Mutational analysis of a nanobody against a DUF2564 family protein

The target was a DUF2564 family protein, possibly a single domain of it, with the sequence MAEHSDTSWKNDHPSTLLSNSVQRADHAVKQAMSNPVETAIEQAYNSIEHTENALLHAEHQQENMDTVEQNKQQLERMKQQLREV

The starting nanobody, numbered sequentially like the target, was QVQLQESGGGLVQPGGSLRLSCAASGFTFSTYVMGWFRQAPGKEREFVAASIALLDTTNYADSVKGRFTISTDNAKNTVYLQMNSLNSGDTAVYYCAARRPYKGRNPGTFPYDYWGQGTQVTVSS

Modelled complex:
Amino acid sequence: MAEHSDTSWKNDHPSTLLSNSVQRADHAVKQAMSNPVETAIEQAYNSIEHTENALLHAEHQQENMDTVEQNKQQLERMKQQLREV
Amino acid sequence: QVQLQESGGGLVQPGGSLRLSCAASGFTFSTYVMGWFRQAPGKEREFVAASIALLDTTNYADSVKGRFTISTDNAKNTVYLQMNSLNSGDTAVYYCAARRPYKGRNPGTFPYDYWGQGTQVTVSS
Repeated sequence: MAEHSDTSWKNDHPSTLLSNSVQRADHAVKQAMSNPVETAIEQAYNSIEHTENALLHAEHQQENMDTVEQNKQQLERMKQQLREV
Repeated sequence: QVQLQESGGGLVQPGGSLRLSCAASGFTFSTYVMGWFRQAPGKEREFVAASIALLDTTNYADSVKGRFTISTDNAKNTVYLQMNSLNSGDTAVYYCAARRPYKGRNPGTFPYDYWGQGTQVTVSS
């Protein structure tokens, strides 16, 4: 139903999608750091790229900007971690 | 199908500048290592510069540091090499190349998977 599809609810808001993407990227980056095989490194890169796109969407909406800024800072930390791999 | 196409080569006077472009198609290049190499007549191909756009990282050969700048335009899937303060030692065919990132690999020594056709740069004395 419309309430469940639910651009008015947390699950489909760009800031929520960004937060979920950051969480998945953090996991992928940590996997690449602990076991830097080709597939783990690729997953980390692809997850960071997906999170960059989610960040652009969330910034465009101009909503929940404290949360968006926190996730942007986390994304920059994850990029720094991946540079060390 | 992955394709790399260089452009922007030509004849330039010593001290001059050129900007090379490499248009990539068949992949989203932001997660690749994009590199520039060059080969002068009678010499082995040598590393010039590389970048990973997603991570904002760049690497340069010592011979070009401070004179050359690699950059990217993700919307155009294009990597650039700005070459300033050119001298006769920069005369070469310049190649664009791409590879996946791997742990601990020097960007100049690991084989690249895809190569462009090359563009000639000639610095006249």

All structures and outcomes described here were computed, and binding was never measured.

The first variant introduced L54K in the nanobody's CDR2, where leucine lay against target residues Y45, I48 and E49. It came out far behind the starting design, the initial baseline, in the prediction. No reliable binding pose emerged, probably because burying a charge beside Y45 and I48 cost more than pairing with E49 could repay.

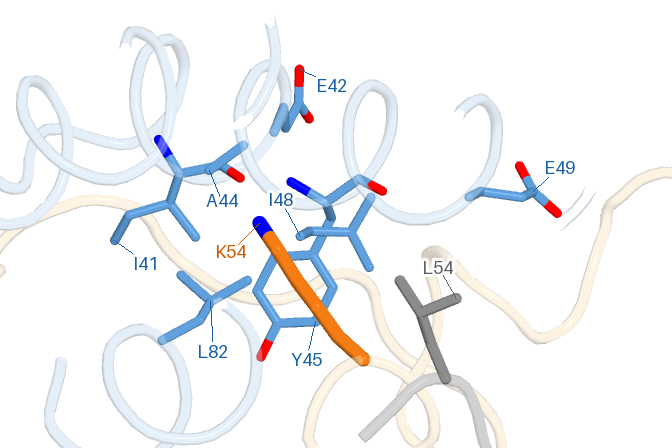
L54K overlaid on the baseline pose near target Y45, I48 and E49, with the old side chain gray, the new one orange and target residues blue. Throughout, dashed lines are the polar contacts of just the one model drawn; the text goes by what most predictions agree on, which may be fewer bonds.

L54W altered the same leucine and was paired with R100N in CDR3, where arginine formed a salt bridge with target E42. This was a much poorer predicted binder, with no dependable pose. Crowding by tryptophan, loss of the charge pair, or both could have been responsible.

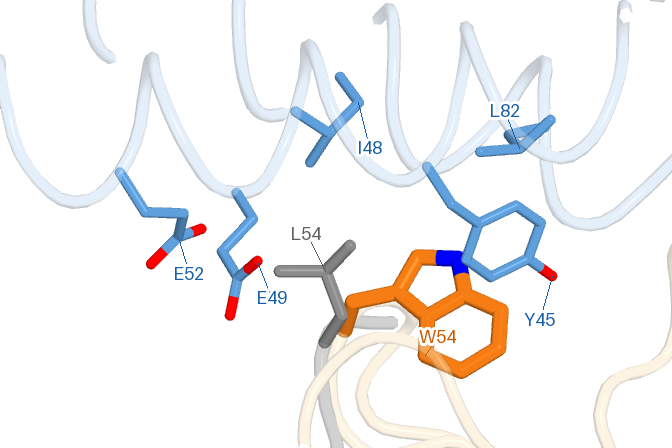
L54W overlaid on the baseline pose near target Y45, I48 and E49.

S30R replaced a CDR1 serine hydrogen-bonded to target E49, while Y102L replaced a CDR3 tyrosine resting on target E38. The variant came out ahead in the prediction and became the baseline. R30 formed salt bridges with target E49 and E52, and L102 kept the E38 contact. Charge complementarity was a plausible explanation, although the mutations were not separated.

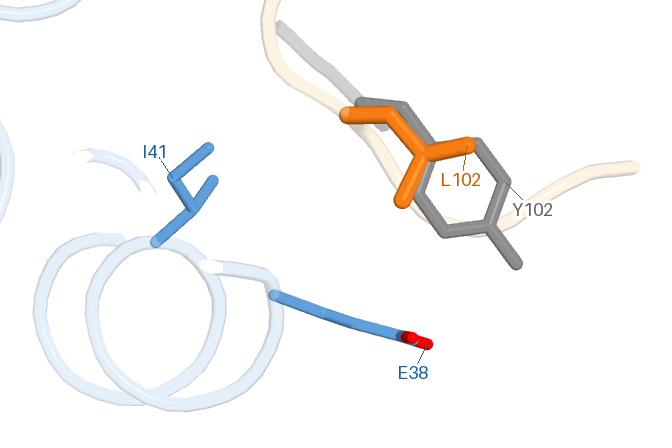
Y102L beside target E38 and I41.

P101A changed a CDR3 proline that leaned on target Y45. The result was a poorer predicted binder. Alanine still reached Y45, so the contacts offered little explanation, but proline's rigid ring may have helped shape the loop.

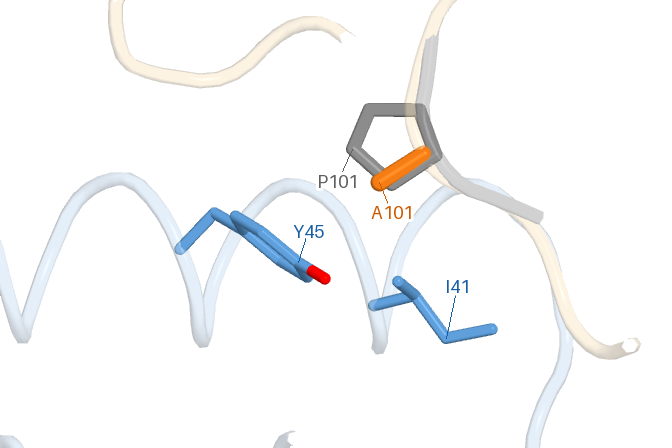
P101A beside target I41 and Y45.

D56G in CDR2 and G104R in CDR3 changed residues at the rim, the aspartate grazing target K79 and R83 and the glycine grazing target V85. The prediction placed this variant about level with the baseline, which was retained. G56 made no stable contact, while R104 hydrogen-bonded to V85 backbone to backbone. Either both changes mattered little or they offset each other.

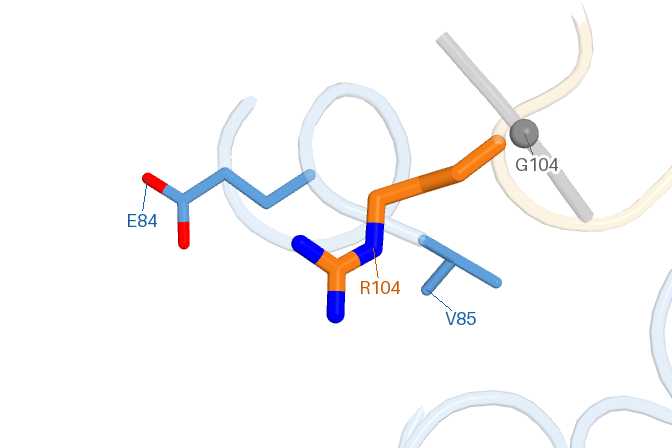
G104R beside target E84 and V85.

P101L and K103F replaced the CDR3 residues contacting target Y45 and P36, respectively. Together they came out far behind in the prediction, and the complex could not be modelled with confidence. Two larger hydrophobic side chains may have disturbed the loop's fit.

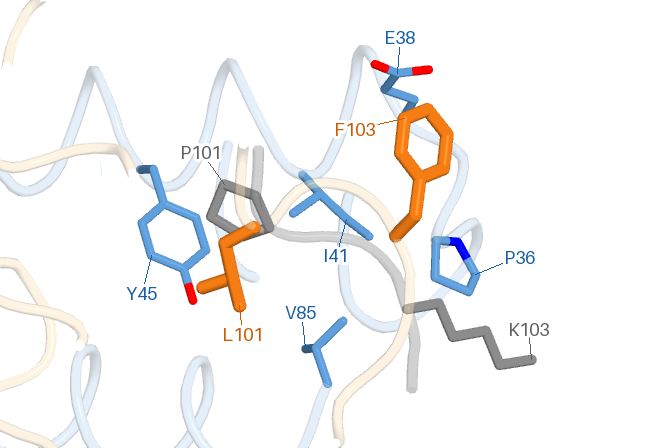
P101L and K103F overlaid on the baseline pose near target P36, E38, I41 and Y45.

L55T altered a CDR2 leucine that nestled among target Y45, K79, L82 and R83, and whose hydrogen bond to R83 involved the backbone. It proved a much poorer predicted binder, lacking a reliable pose. Threonine was probably too short and polar to fill a site lined by an aromatic ring, a leucine and the aliphatic stems of two basic residues.

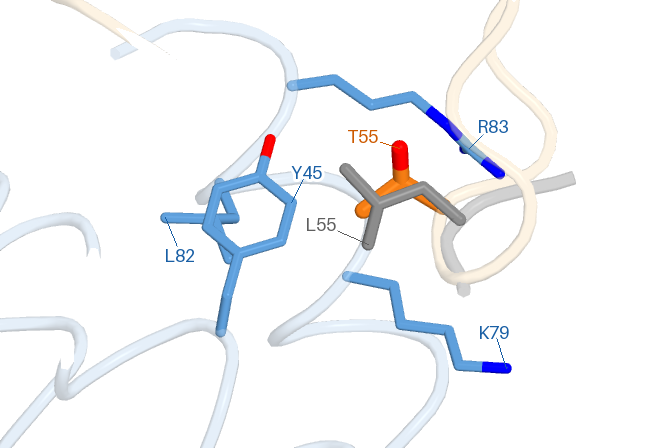
L55T among target Y45, K79, L82 and R83.

T28S removed a methyl group from a CDR1 threonine that only brushed target E49. The variant was a better predicted binder and replaced the baseline. S28 hydrogen-bonded to E49, perhaps because the smaller side chain could turn its hydroxyl toward the carboxylate more freely.

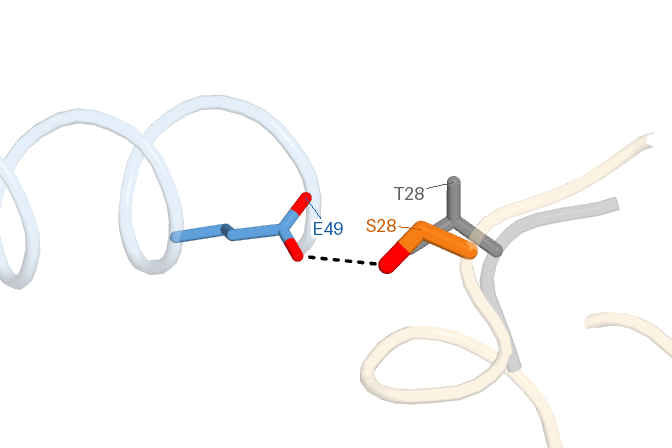
T28S beside target E49.

R100Y and P101F placed aromatic rings where CDR3 had paired with target E42 and touched target Y45. In the prediction, this combination came out well behind. Y100 lay against E42 and hydrogen-bonded to target N46, while F101 touched target E38, E42 and Y45. However, the E42 salt bridge disappeared, as did the contacts of nanobody S28, L102 and K103 with target E49, E38 and P36, and nanobody R30 approached the like-charged target K79. The rings apparently gained local contacts at the expense of the wider fit.

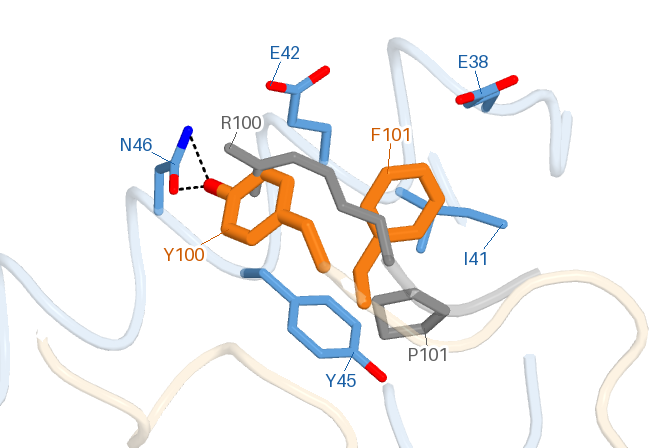
R100Y and P101F near target E38, E42, Y45 and N46.

L55S substituted serine for the leucine set among target Y45, K79, L82 and R83. This variant fell far behind the baseline in the prediction. As with threonine, no convincing pose was found, suggesting that a small polar side chain left the site unfilled.

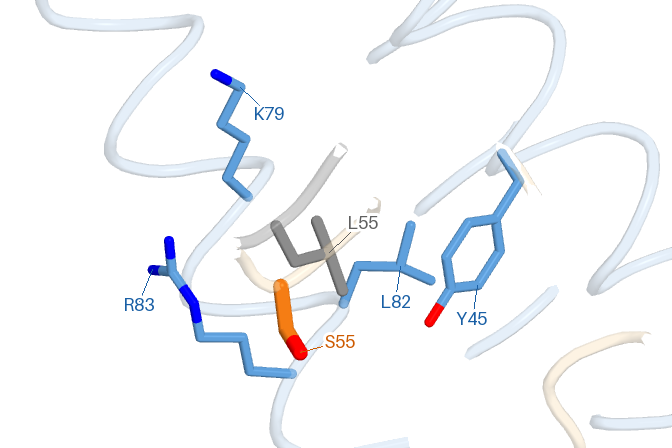
L55S overlaid on the baseline pose among target Y45, K79, L82 and R83.

F29S changed a CDR1 residue with no consistent target contact, and L102K changed the leucine resting on target E38. The pair gave a better predicted binder, and both were carried forward. K102 kept the packing against E38 and added a salt bridge, a likely benefit that outweighed, on this reading, nanobody R30 moving close to target K79. S29 made no stable contact either, though an indirect contribution could not be excluded.

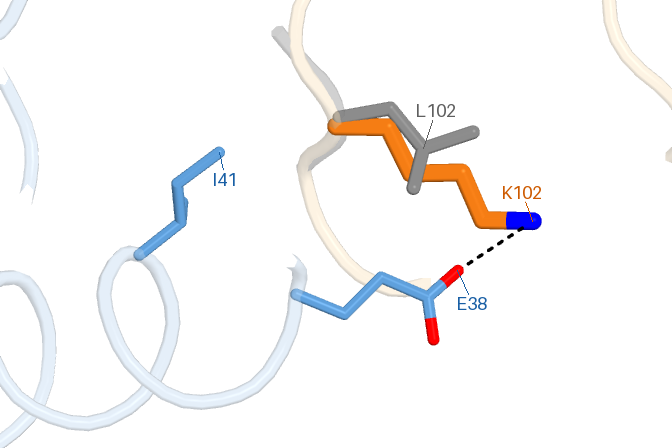
L102K beside target E38 and I41.

I52A shortened a CDR2 isoleucine lying against target Y45, while K102R exchanged the lysine paired with target E38. The variant came out behind in the prediction. A52 lost its hold on Y45, and R102 kept the salt bridge but not the packing against E38. Either loss of close contact could have explained the decline.

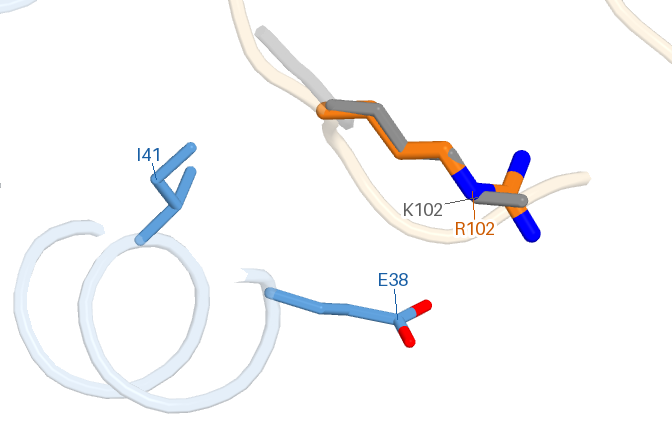
K102R beside target E38 and I41.

T31L replaced a CDR1 threonine touching target Y45 and E49, and L54M replaced the leucine against target Y45, I48 and E49. The outcome was a far poorer predicted binder. M54 preserved all of leucine's partners, but L31 touched only E49, and nanobody S28 lost its hydrogen bond to that glutamate. This suggested a displaced CDR1, without ruling out a cost from the more flexible methionine.

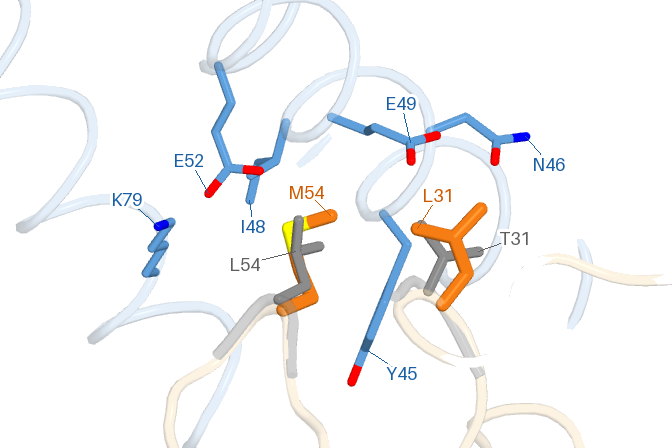
T31L and L54M near target Y45, I48 and E49.

L54A reduced the leucine contacting target Y45, I48 and E49 to a methyl side chain. The prediction put it far behind and yielded no trustworthy pose. Nonpolar character alone seemed insufficient without the bulk to cover this patch.

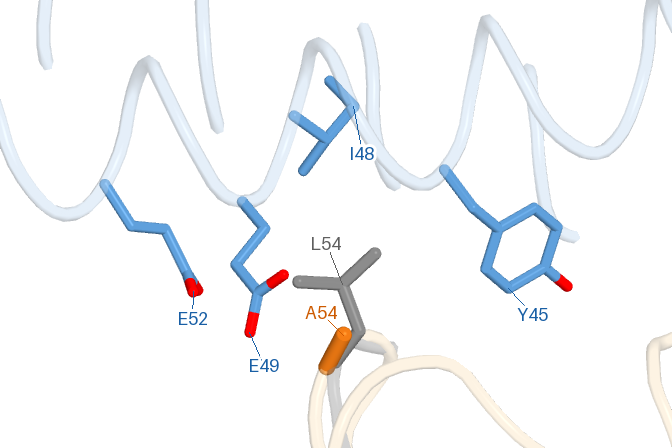
L54A overlaid on the baseline pose near target Y45, I48 and E49.

S28T restored threonine where serine hydrogen-bonded to target E49, and I52W enlarged the isoleucine against target Y45. This was a much poorer predicted binder, with no well-defined pose. Threonine had already been less favorable than serine but compatible with a pose, so crowding by tryptophan was the likelier cause of so large a drop.

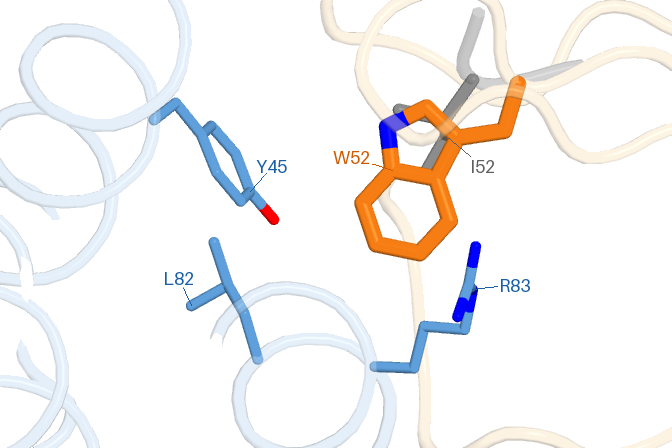
I52W near target Y45, L82 and R83.

D56Y replaced the rim aspartate, which in this baseline only skimmed target R83. It came out behind in the prediction. Y56 made only glancing contact with target K79 and R83, while nanobody R30 left K79, packed and formed a salt bridge with target E49, and hydrogen-bonded to target N53. These seemingly favorable changes did not explain the result.

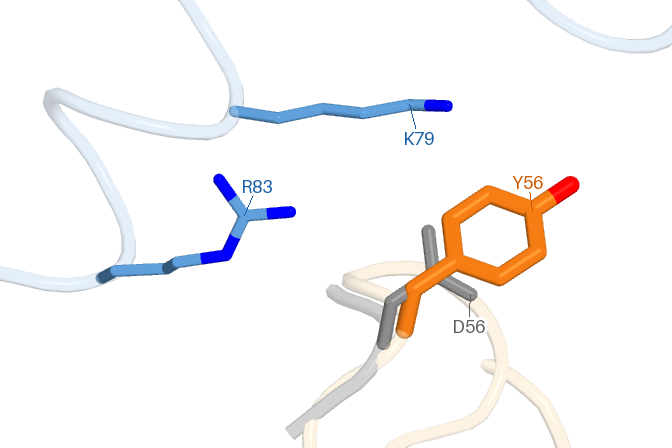
D56Y beside target K79 and R83.

L54H put an imidazole in place of the leucine against target Y45, I48 and E49. The variant was a far poorer predicted binder and gave no reliable pose. A flat, polar ring presumably matched this largely hydrophobic patch less well than leucine's branched chain.

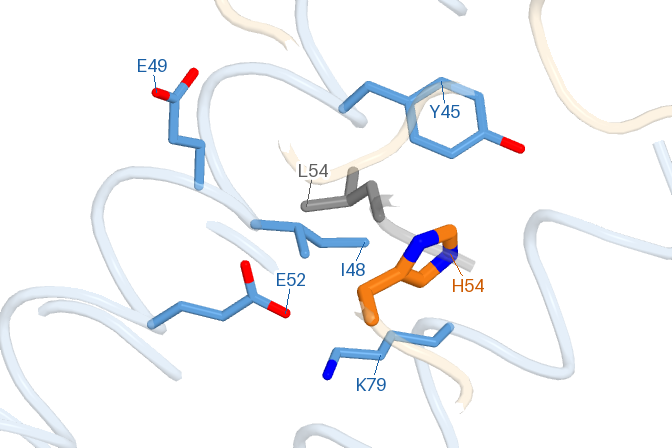
L54H near target Y45, I48 and E49.

The best design overall carried T28S, F29S, S30R and Y102K, the last reached by way of leucine. It was a far better predicted binder than the starting nanobody, with a confidently modelled interface, and its sequence was QVQLQESGGGLVQPGGSLRLSCAASGFSSRTYVMGWFRQAPGKEREFVAASIALLDTTNYADSVKGRFTISTDNAKNTVYLQMNSLNSGDTAVYYCAARRPKKGRNPGTFPYDYWGQGTQVTVSS

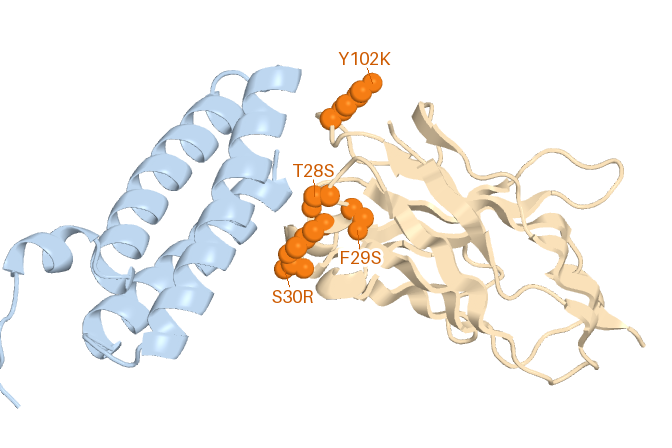
The final complex, with the target pale blue, the nanobody pale orange and side chains differing from the start shown as orange spheres.

For this target, the predictions favored a closely fitted hydrophobic center on Y45, extending to I48 and L82. Nanobody L54 and L55 carried this center, supported by T31, I52 and P101, the proline also touching target I41. Leucine was preferred to every alternative tried at positions 54 and 55, and proline to every one at 101. Nanobody T57 and K103 added contacts with target R83 and P36.

Around the center, the predictions favored partners for the target's glutamates: lysine at nanobody position 102 for E38, arginine at 100 for E42, arginine at 30 for E52, and serine at 28 for E49. Of these, only the serine was tested in isolation. The changes to avoid were small or polar replacements for the central leucines and, on the less direct evidence of paired mutations, bulkier side chains at positions 31, 52 and 101 or loss of the positive charge at 100.